Client: My target is a bacterial GYD domain-containing protein: MPAFITLVNFTDQGARSIKDSPERFEAYKALAEGLGVTVKSVHWTQGPYDLVLITEGPEEGAMLSALKMAQLGNVRTQTMRGYSASEMRGFVKKLG

My starting binder is a nanobody: QVQLVESGGGLVQAGGSLRLSCAASGFTGRILLMGWYRQAPGKQRELVAAITSNGFIVYGDSVKGRFTISRGNAKNTVYLQMNSLSVEDTAVYYCARAVAVEDDDTVYLSEYYWGQGTQVTVSS

Structure prediction before any mutation:
């Protein structure tokens, strides 16, 4: 199952309503569940980002759930396709 | 023991309305979300509507403007009002509840519980 790491910054709107952030995350999780995407972990962070999210699921579901959350205007995201150590070992074998 | 019991499904003519209800019992953990999902034959389960403990509401795109989720304050019950039904709404509708799983500071987890489902069939 494809994995994704998403780095999140709150927009001005999202920061002003920061008290809603855990509930907004649960609403996102509900959308993701309906698209076959499992949330593996979530952390609110200090530093250059405000929240880090790790998910697994089909690429289409990951994209659709992210787009639906973006329409709400509370976050900006940067998403990376992640590979497990096992997957990476598989790629290494193919290099010969 | 925890239970989610749906009611209100059935056969309805296109353009018609149904109201589903879901009664919950036996839950002791903190409720994070209550909602409805559906699965049509040959399709993946999809979100229909959900409401968080704080009252934030999310709808699936295909039902937005036609369906309304609400909850009962005195009873542990969630409702789905379905208006302007079409054949594409034919599915088994499942009540769902997300309950907090106590975890350390590094992982936020919720566990989903599902009802048995109620059939909604929309005929032309």
């Amino acid at each position: 199952m494809p994995a994704f790491i998403t780095l999140v910054n709150f927009t001005d709107q999202g920061a002003r309503s920061i008290k809603d952030s855990p509930e907004r995350f649960e609403a996102y999780k509900a959308l993701a569940e309906g698209l076959g995407v499992t949330v593996k972990s979530v952390h609110w962070t200090q530093g250059p980002y405000d929240l880090v999210l790790i998910t697994e699921g089909p690429e289409e579901g990951a994209m659709l759930s992210a787009l639906k959350m973006a329409q709400l205007g509370n976050v900006r995201t940067q998403t990376m396709r992640g590979y497990s150590a096992s997957e990476m070992r598989g790629f290494v074998k193919k290099l010969g | 023991q925890v239970q989610l019991v749906e009611s209100g499904g059935g056969l309805v003519q296109a353009g018609g309305s149904l109201r589903l209800s879901c009664a919950a019992s036996g839950f002791t953990g903190r409720i994070l979300l209550m909602g409805w999902y559906r699965q049509a034959p040959g399709k993946q389960r999809e979100l229909v509507a959900a409401i968080t403990s704080n009252g934030f509401i999310v709808y699936g795109d295909s039902v937005k403007g036609r369906f309304t989720i609400s909850r009962g304050n005195a009873k542990n019950t969630v409702y789905l009002q379905m208006n302007s039904l079409s054949v594409e709404d034919t599915a088994v509708y499942y009540c769902a509840r997300a309950v907090a799983v106590e975890d350390d500071d590094t992982v936020y987890l919720s566990e989903y519980y599902w009802g048995q489902g109620t059939q909604v069939t929309v005929s032309s």

Where is the site?

Consultant: It spans the target's helical residues between Lys19 and Leu35, plus Lys68, Leu72 and strand residues Val39 to Val42. Numbering is sequential along each chain. All structures and binding effects here are computed, not measured.

Client: Describe binding with serine in place of the binder's Asn54 (CDR2) and aspartate in place of Glu102 (CDR3).

Consultant: It is predicted to be weaker than for the reference, our best design so far. Neither has a reliable pose to explain why.

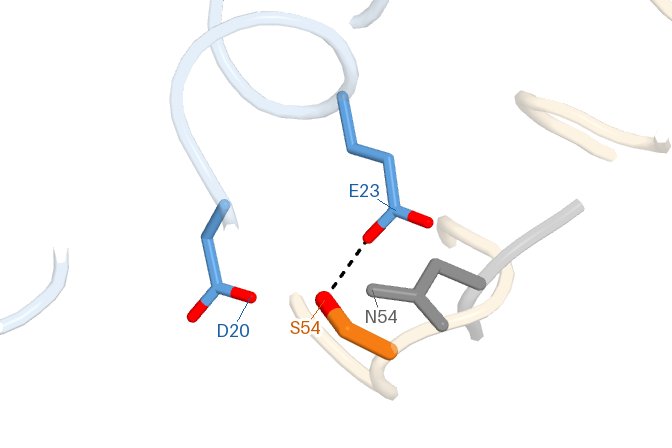
Serine replacing Asn54 near target Asp20 and Glu23, with the old side chain gray, the new orange and target residues blue. Throughout, dashed lines are the polar contacts of just the one model drawn; the description keeps to bonds found in a majority of the models.

Client: Would histidine in place of Leu32 (CDR1) and asparagine in place of Thr52 (CDR2) bind less well?

Consultant: Yes, less well, by prediction. The contacts remain uncertain.

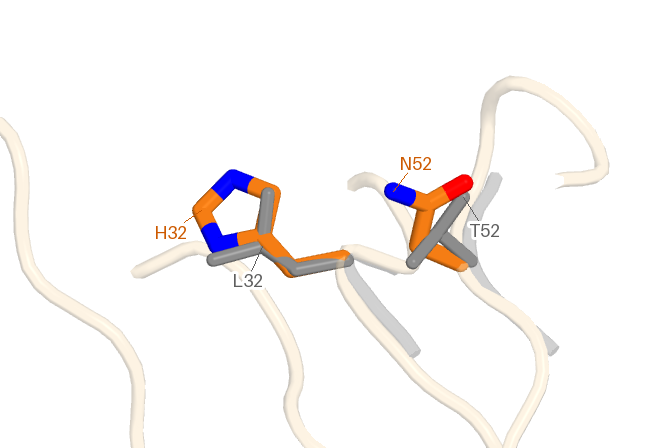
Histidine replacing Leu32 and asparagine replacing Thr52.

Client: I need to match the reference. Does valine in place of Thr106, with arginine in place of Ser110, clear that bar?

Consultant: No, this CDR3 mutant is expected to fall short, with no trustworthy pose to interpret.

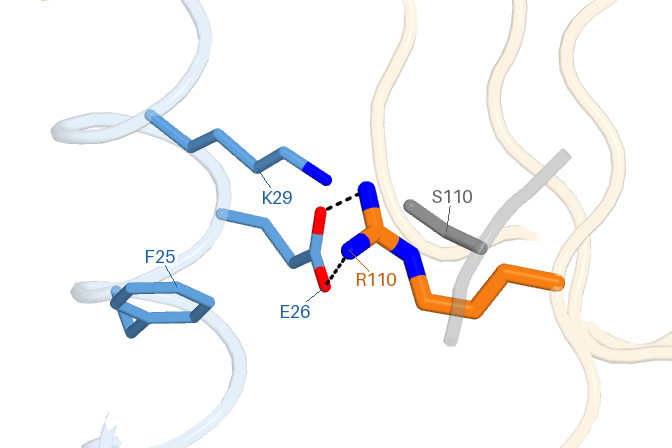
Arginine replacing Ser110 near target Phe25, Glu26 and Lys29.

Client: With serine in place of Thr106 and leucine in place of Val107, does binding go down?

Consultant: No, predicted binding stays about level. The pose is still unresolved, and the reference stands.

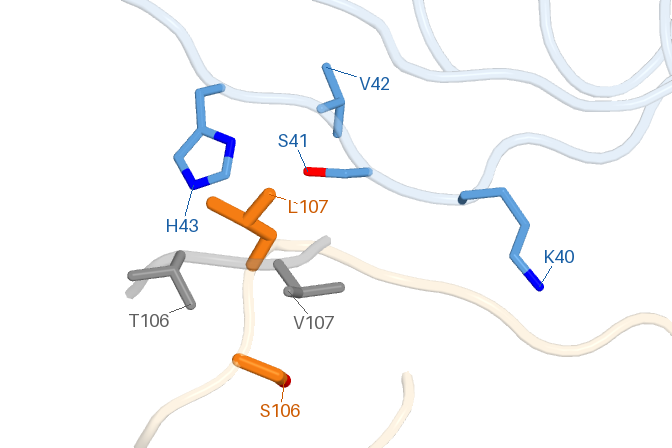
Serine replacing Thr106 and leucine replacing Val107 near target Lys40 to His43.

Client: Describe binding with methionine in place of Phe56, threonine in place of Tyr108 and glycine in place of Leu109.

Consultant: This mutant is predicted to bind more tightly and becomes the reference. A credible pose emerges, with CDR2's Met56 against target Arg24 and Ala27, while Thr108 and Gly109 make no lasting contact. Trimming bulk may let the loops settle, but no single substitution can be credited.

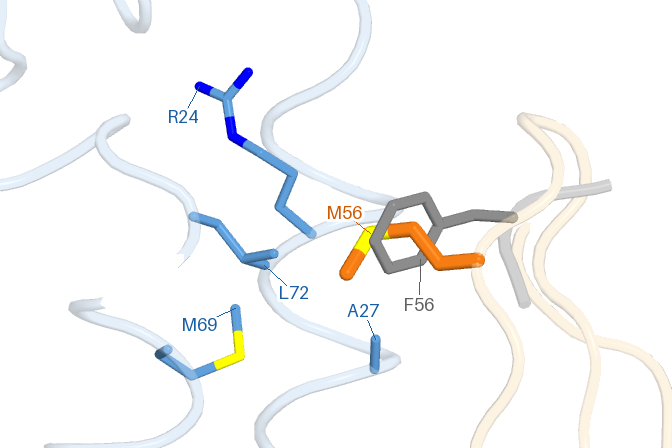
Methionine replacing Phe56 near target Arg24 and Ala27.

Client: Leu33 rests on target Glu26, and Thr52 on target Glu23 and Ala27. Would phenylalanine and tyrosine in their respective places bind less well?

Consultant: Yes, far less well in the model, and the pose becomes unreliable. The rings may crowd the helix.

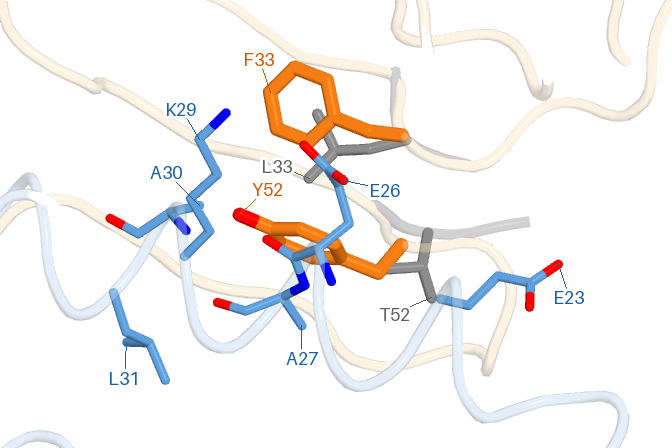
Phenylalanine replacing Leu33 and tyrosine replacing Thr52 near target Glu23, Glu26 and Ala27.

Client: Asn54 touches target Asp20 and Glu23; Met56 touches target Arg24 and Ala27. Does serine in place of Asn54, with leucine in place of Met56, at least match the reference?

Consultant: Yes, it is predicted to surpass it, and both carry forward. Ser54 still touches target Asp20 and adds side-chain and backbone hydrogen bonds to Glu23, although binder Ser53 loses its own. Leu56 meets target Arg24 and Leu72, plausibly a better hydrophobic fit. Ser54 also appears in an earlier, weaker mutant, so context may matter.

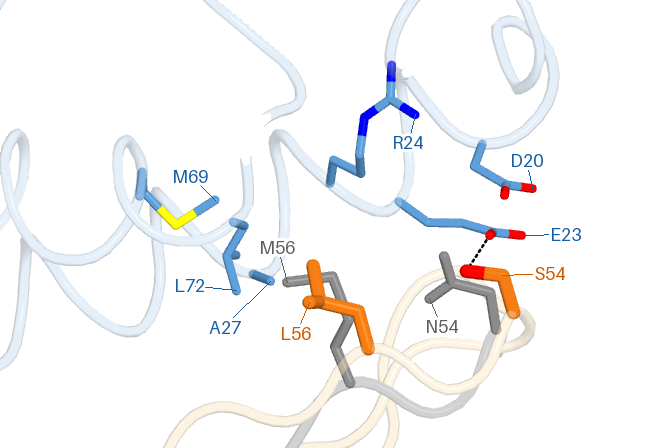
Serine replacing Asn54 and leucine replacing Met56 near target Asp20, Glu23, Arg24 and Leu72.

Client: Ile31 grazes target Glu23; Leu33 lies against target Glu26 and Ala27. With lysine in place of Ile31 and arginine in place of Leu33, does binding drop?

Consultant: Yes, predicted binding drops. Lys31 finds no stable partner. Arg33 forms a salt bridge with target Glu26 but approaches the target's positive Lys29. The pose shifts, and binder Arg30 and Leu32 lose contacts, so repulsion and displacement may outweigh the bridge.

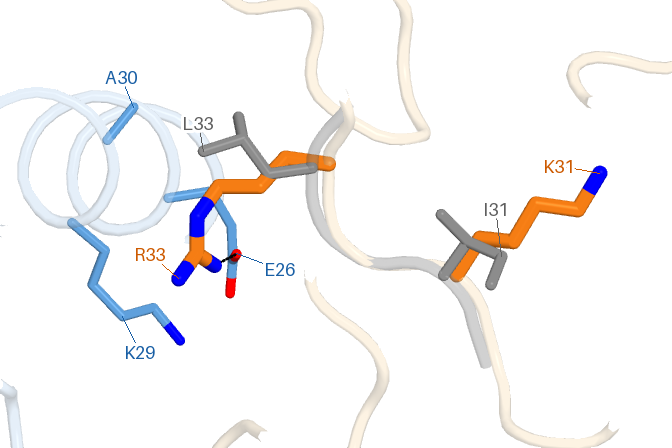
Lysine replacing Ile31 and arginine replacing Leu33, with target Glu26, Lys29 and Ala30.

Client: Val107 contacts target Lys40 and Ser41, and Thr108 target Lys29. Describe binding with leucine in place of Val107 and aspartate in place of Thr108.

Consultant: Modelled binding is much like that of the reference, which stays. Leu107 loses steady contact and Asp108 only brushes target Val42, suggesting the old packing contributes little.

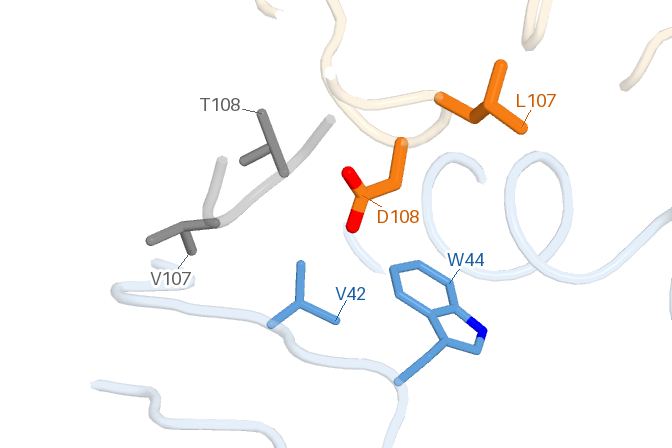
Leucine replacing Val107 and aspartate replacing Thr108 near target Val42 and Trp44.

Client: Would threonine in place of Val101, which lacks steady contact, and proline in place of Val107, beside that target strand, bind less well?

Consultant: No, it is expected to bind better, and becomes the reference. Thr101 stays unengaged, Pro107 skims target Lys40 to Val42, and binder Thr108 and Ser110 gain hydrogen bonds to target Lys29. Proline may brace CDR3, though its effect is not isolated.

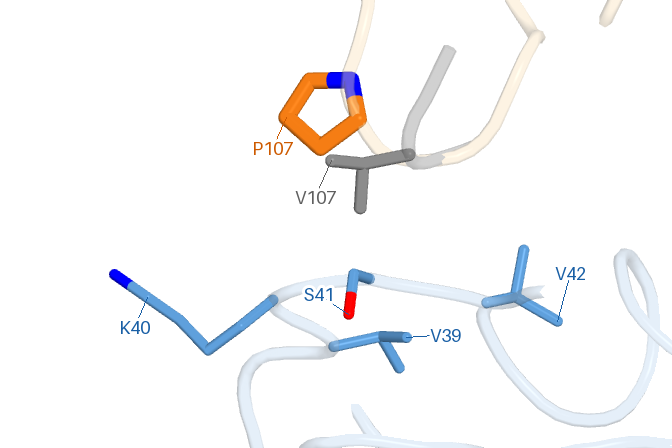
Proline replacing Val107 near target Val39 to Val42.

Client: Arg30 hydrogen-bonds to the target's Lys19 backbone, Ser54 to its Glu23, and Ser110 to its Glu26 and Lys29. Does a mutant with aspartate, glutamate and lysine in their respective places clear the bar?

Consultant: No, it is predicted to fall far short, without a dependable pose. Like charges may clash: Glu54 with target Asp20 and Glu23, and Lys110 with target Lys29.

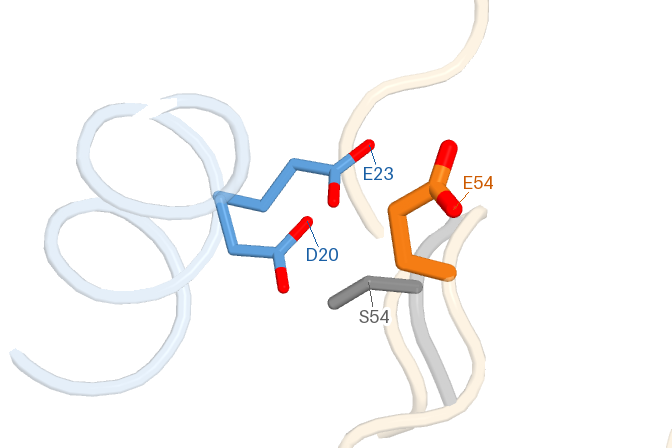
Glutamate replacing Ser54 near target Asp20 and Glu23.

Client: Ala100 and Thr106 have no regular target partners. With proline in place of Ala100 and serine in place of Thr106, does binding go down?

Consultant: No, computed binding goes up, making this the reference. Neither new residue holds the target, so contacts don't explain it; a stiffer CDR3 is one possibility.

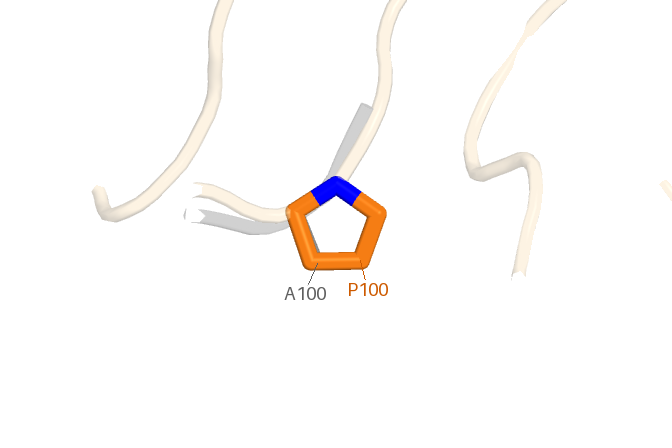
Proline replacing Ala100.

Client: Arg30 now only grazes target Lys19 and Glu23, and Ile31 the latter. Describe binding with isoleucine in place of Arg30 and leucine in place of Ile31.

Consultant: It is predicted to be about the same, so the reference stays. Ile30 makes no persistent contact and Leu31 brushes target Glu23, suggesting both positions are peripheral.

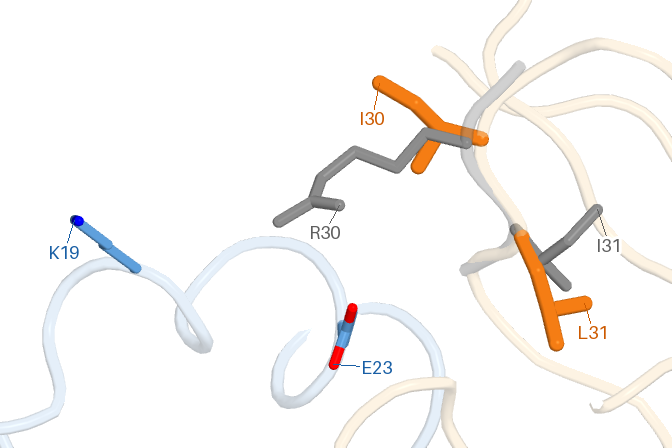
Isoleucine replacing Arg30 and leucine replacing Ile31 near target Lys19 and Glu23.

Client: Ser53 lightly touches target Glu23, and Ala98 sits against target Glu26. Would histidine in place of Ser53 and arginine in place of Ala98 bind less well?

Consultant: Yes, far less well, by prediction. His53 keeps the light touch, while Arg98 forms salt bridges with target Glu26 and Glu33 but nears the target's Lys29. Binder Leu32, Leu33 and Leu56 lose contact with target Pro22, Ala27 and Leu72, respectively, so added bulk may disrupt hydrophobic packing.

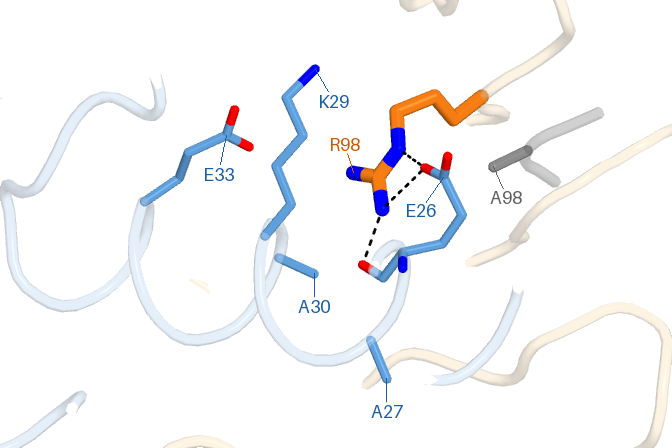
Arginine replacing Ala98 near target Glu26, Lys29 and Glu33.

Client: Leu33 and Tyr112 both press against target Glu26, the tyrosine also hydrogen-bonding to it. Does tyrosine in place of Leu33, with lysine in place of Tyr112, match the reference?

Consultant: No, predicted binding falls far short, with no reliable pose. Crowding at 33 or losing Tyr112's contacts could be responsible.

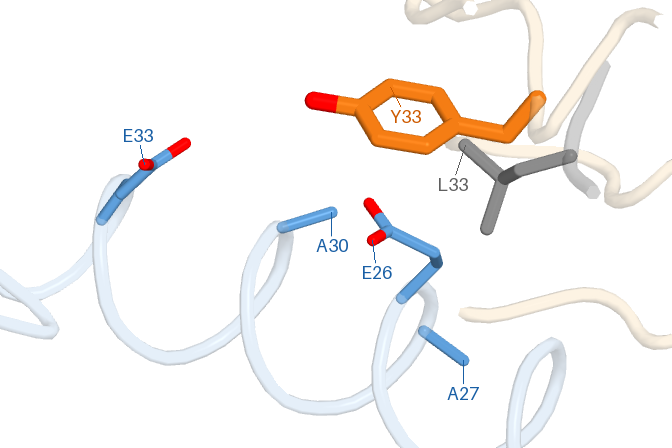
Tyrosine replacing Leu33 near target Glu26, Ala27 and Ala30.

Client: Leu33 contacts target Glu26 and Ala27, and Pro107 now shares a backbone hydrogen bond with target Val42. With lysine in place of Leu33 and asparagine in place of Pro107, does binding drop?

Consultant: Yes, modelled binding drops sharply and the pose becomes uncertain. Lost hydrophobic packing or a looser CDR3 may explain it.

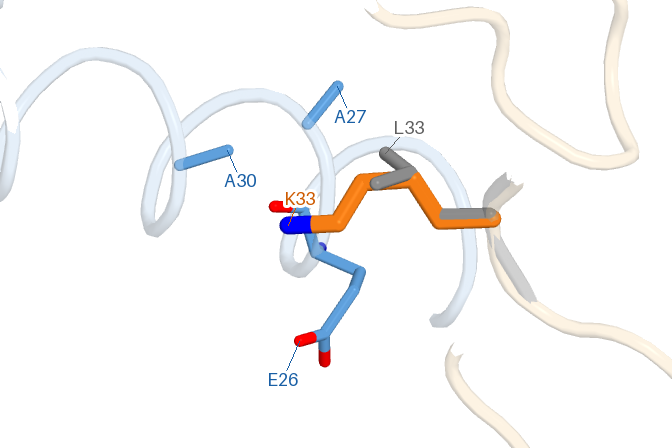
Lysine replacing Leu33 near target Glu26, Ala27 and Ala30.

Client: Which design is best overall?

Consultant: The reference that adds Pro100 and Ser106. It is predicted to bind far better than the start, with moderate confidence in its interface: QVQLVESGGGLVQAGGSLRLSCAASGFTGRILLMGWYRQAPGKQRELVAAITSSGLIVYGDSVKGRFTISRGNAKNTVYLQMNSLSVEDTAVYYCARAVPTEDDDSPTGSEYYWGQGTQVTVSS

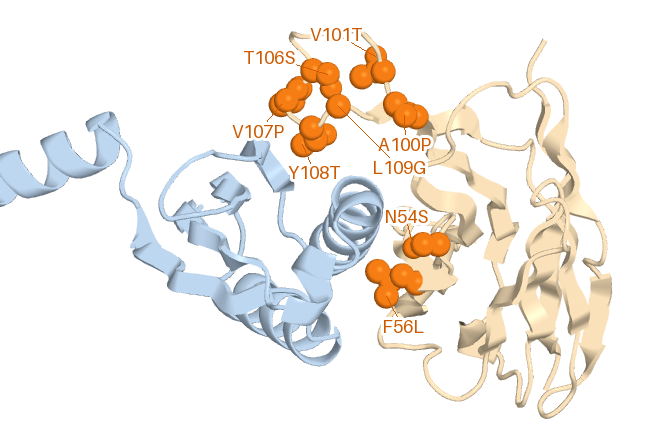
The whole complex, with the target pale blue, the binder pale orange and substituted side chains as orange spheres.

Client: What does this target want from a binder?

Consultant: The predictions favor aliphatic side chains against its helices: binder Leu32, Leu33, Leu47, Leu56 and Val58. They favor hydroxyl groups facing its charges: Ser54 at target Glu23, Ser110 and Tyr112 at target Glu26, and Thr108 and Ser110 at target Lys29. Framework Asp61 pairs with target Lys68, and the preferred CDR3 carries Pro100, Pro107 and Gly109.

They disfavor aromatic or positive residues at binder position 33, bulk at 52 or 98, and new charges beside like charges, even where a salt bridge forms. Since every mutant combines substitutions, each single-position preference remains an inference.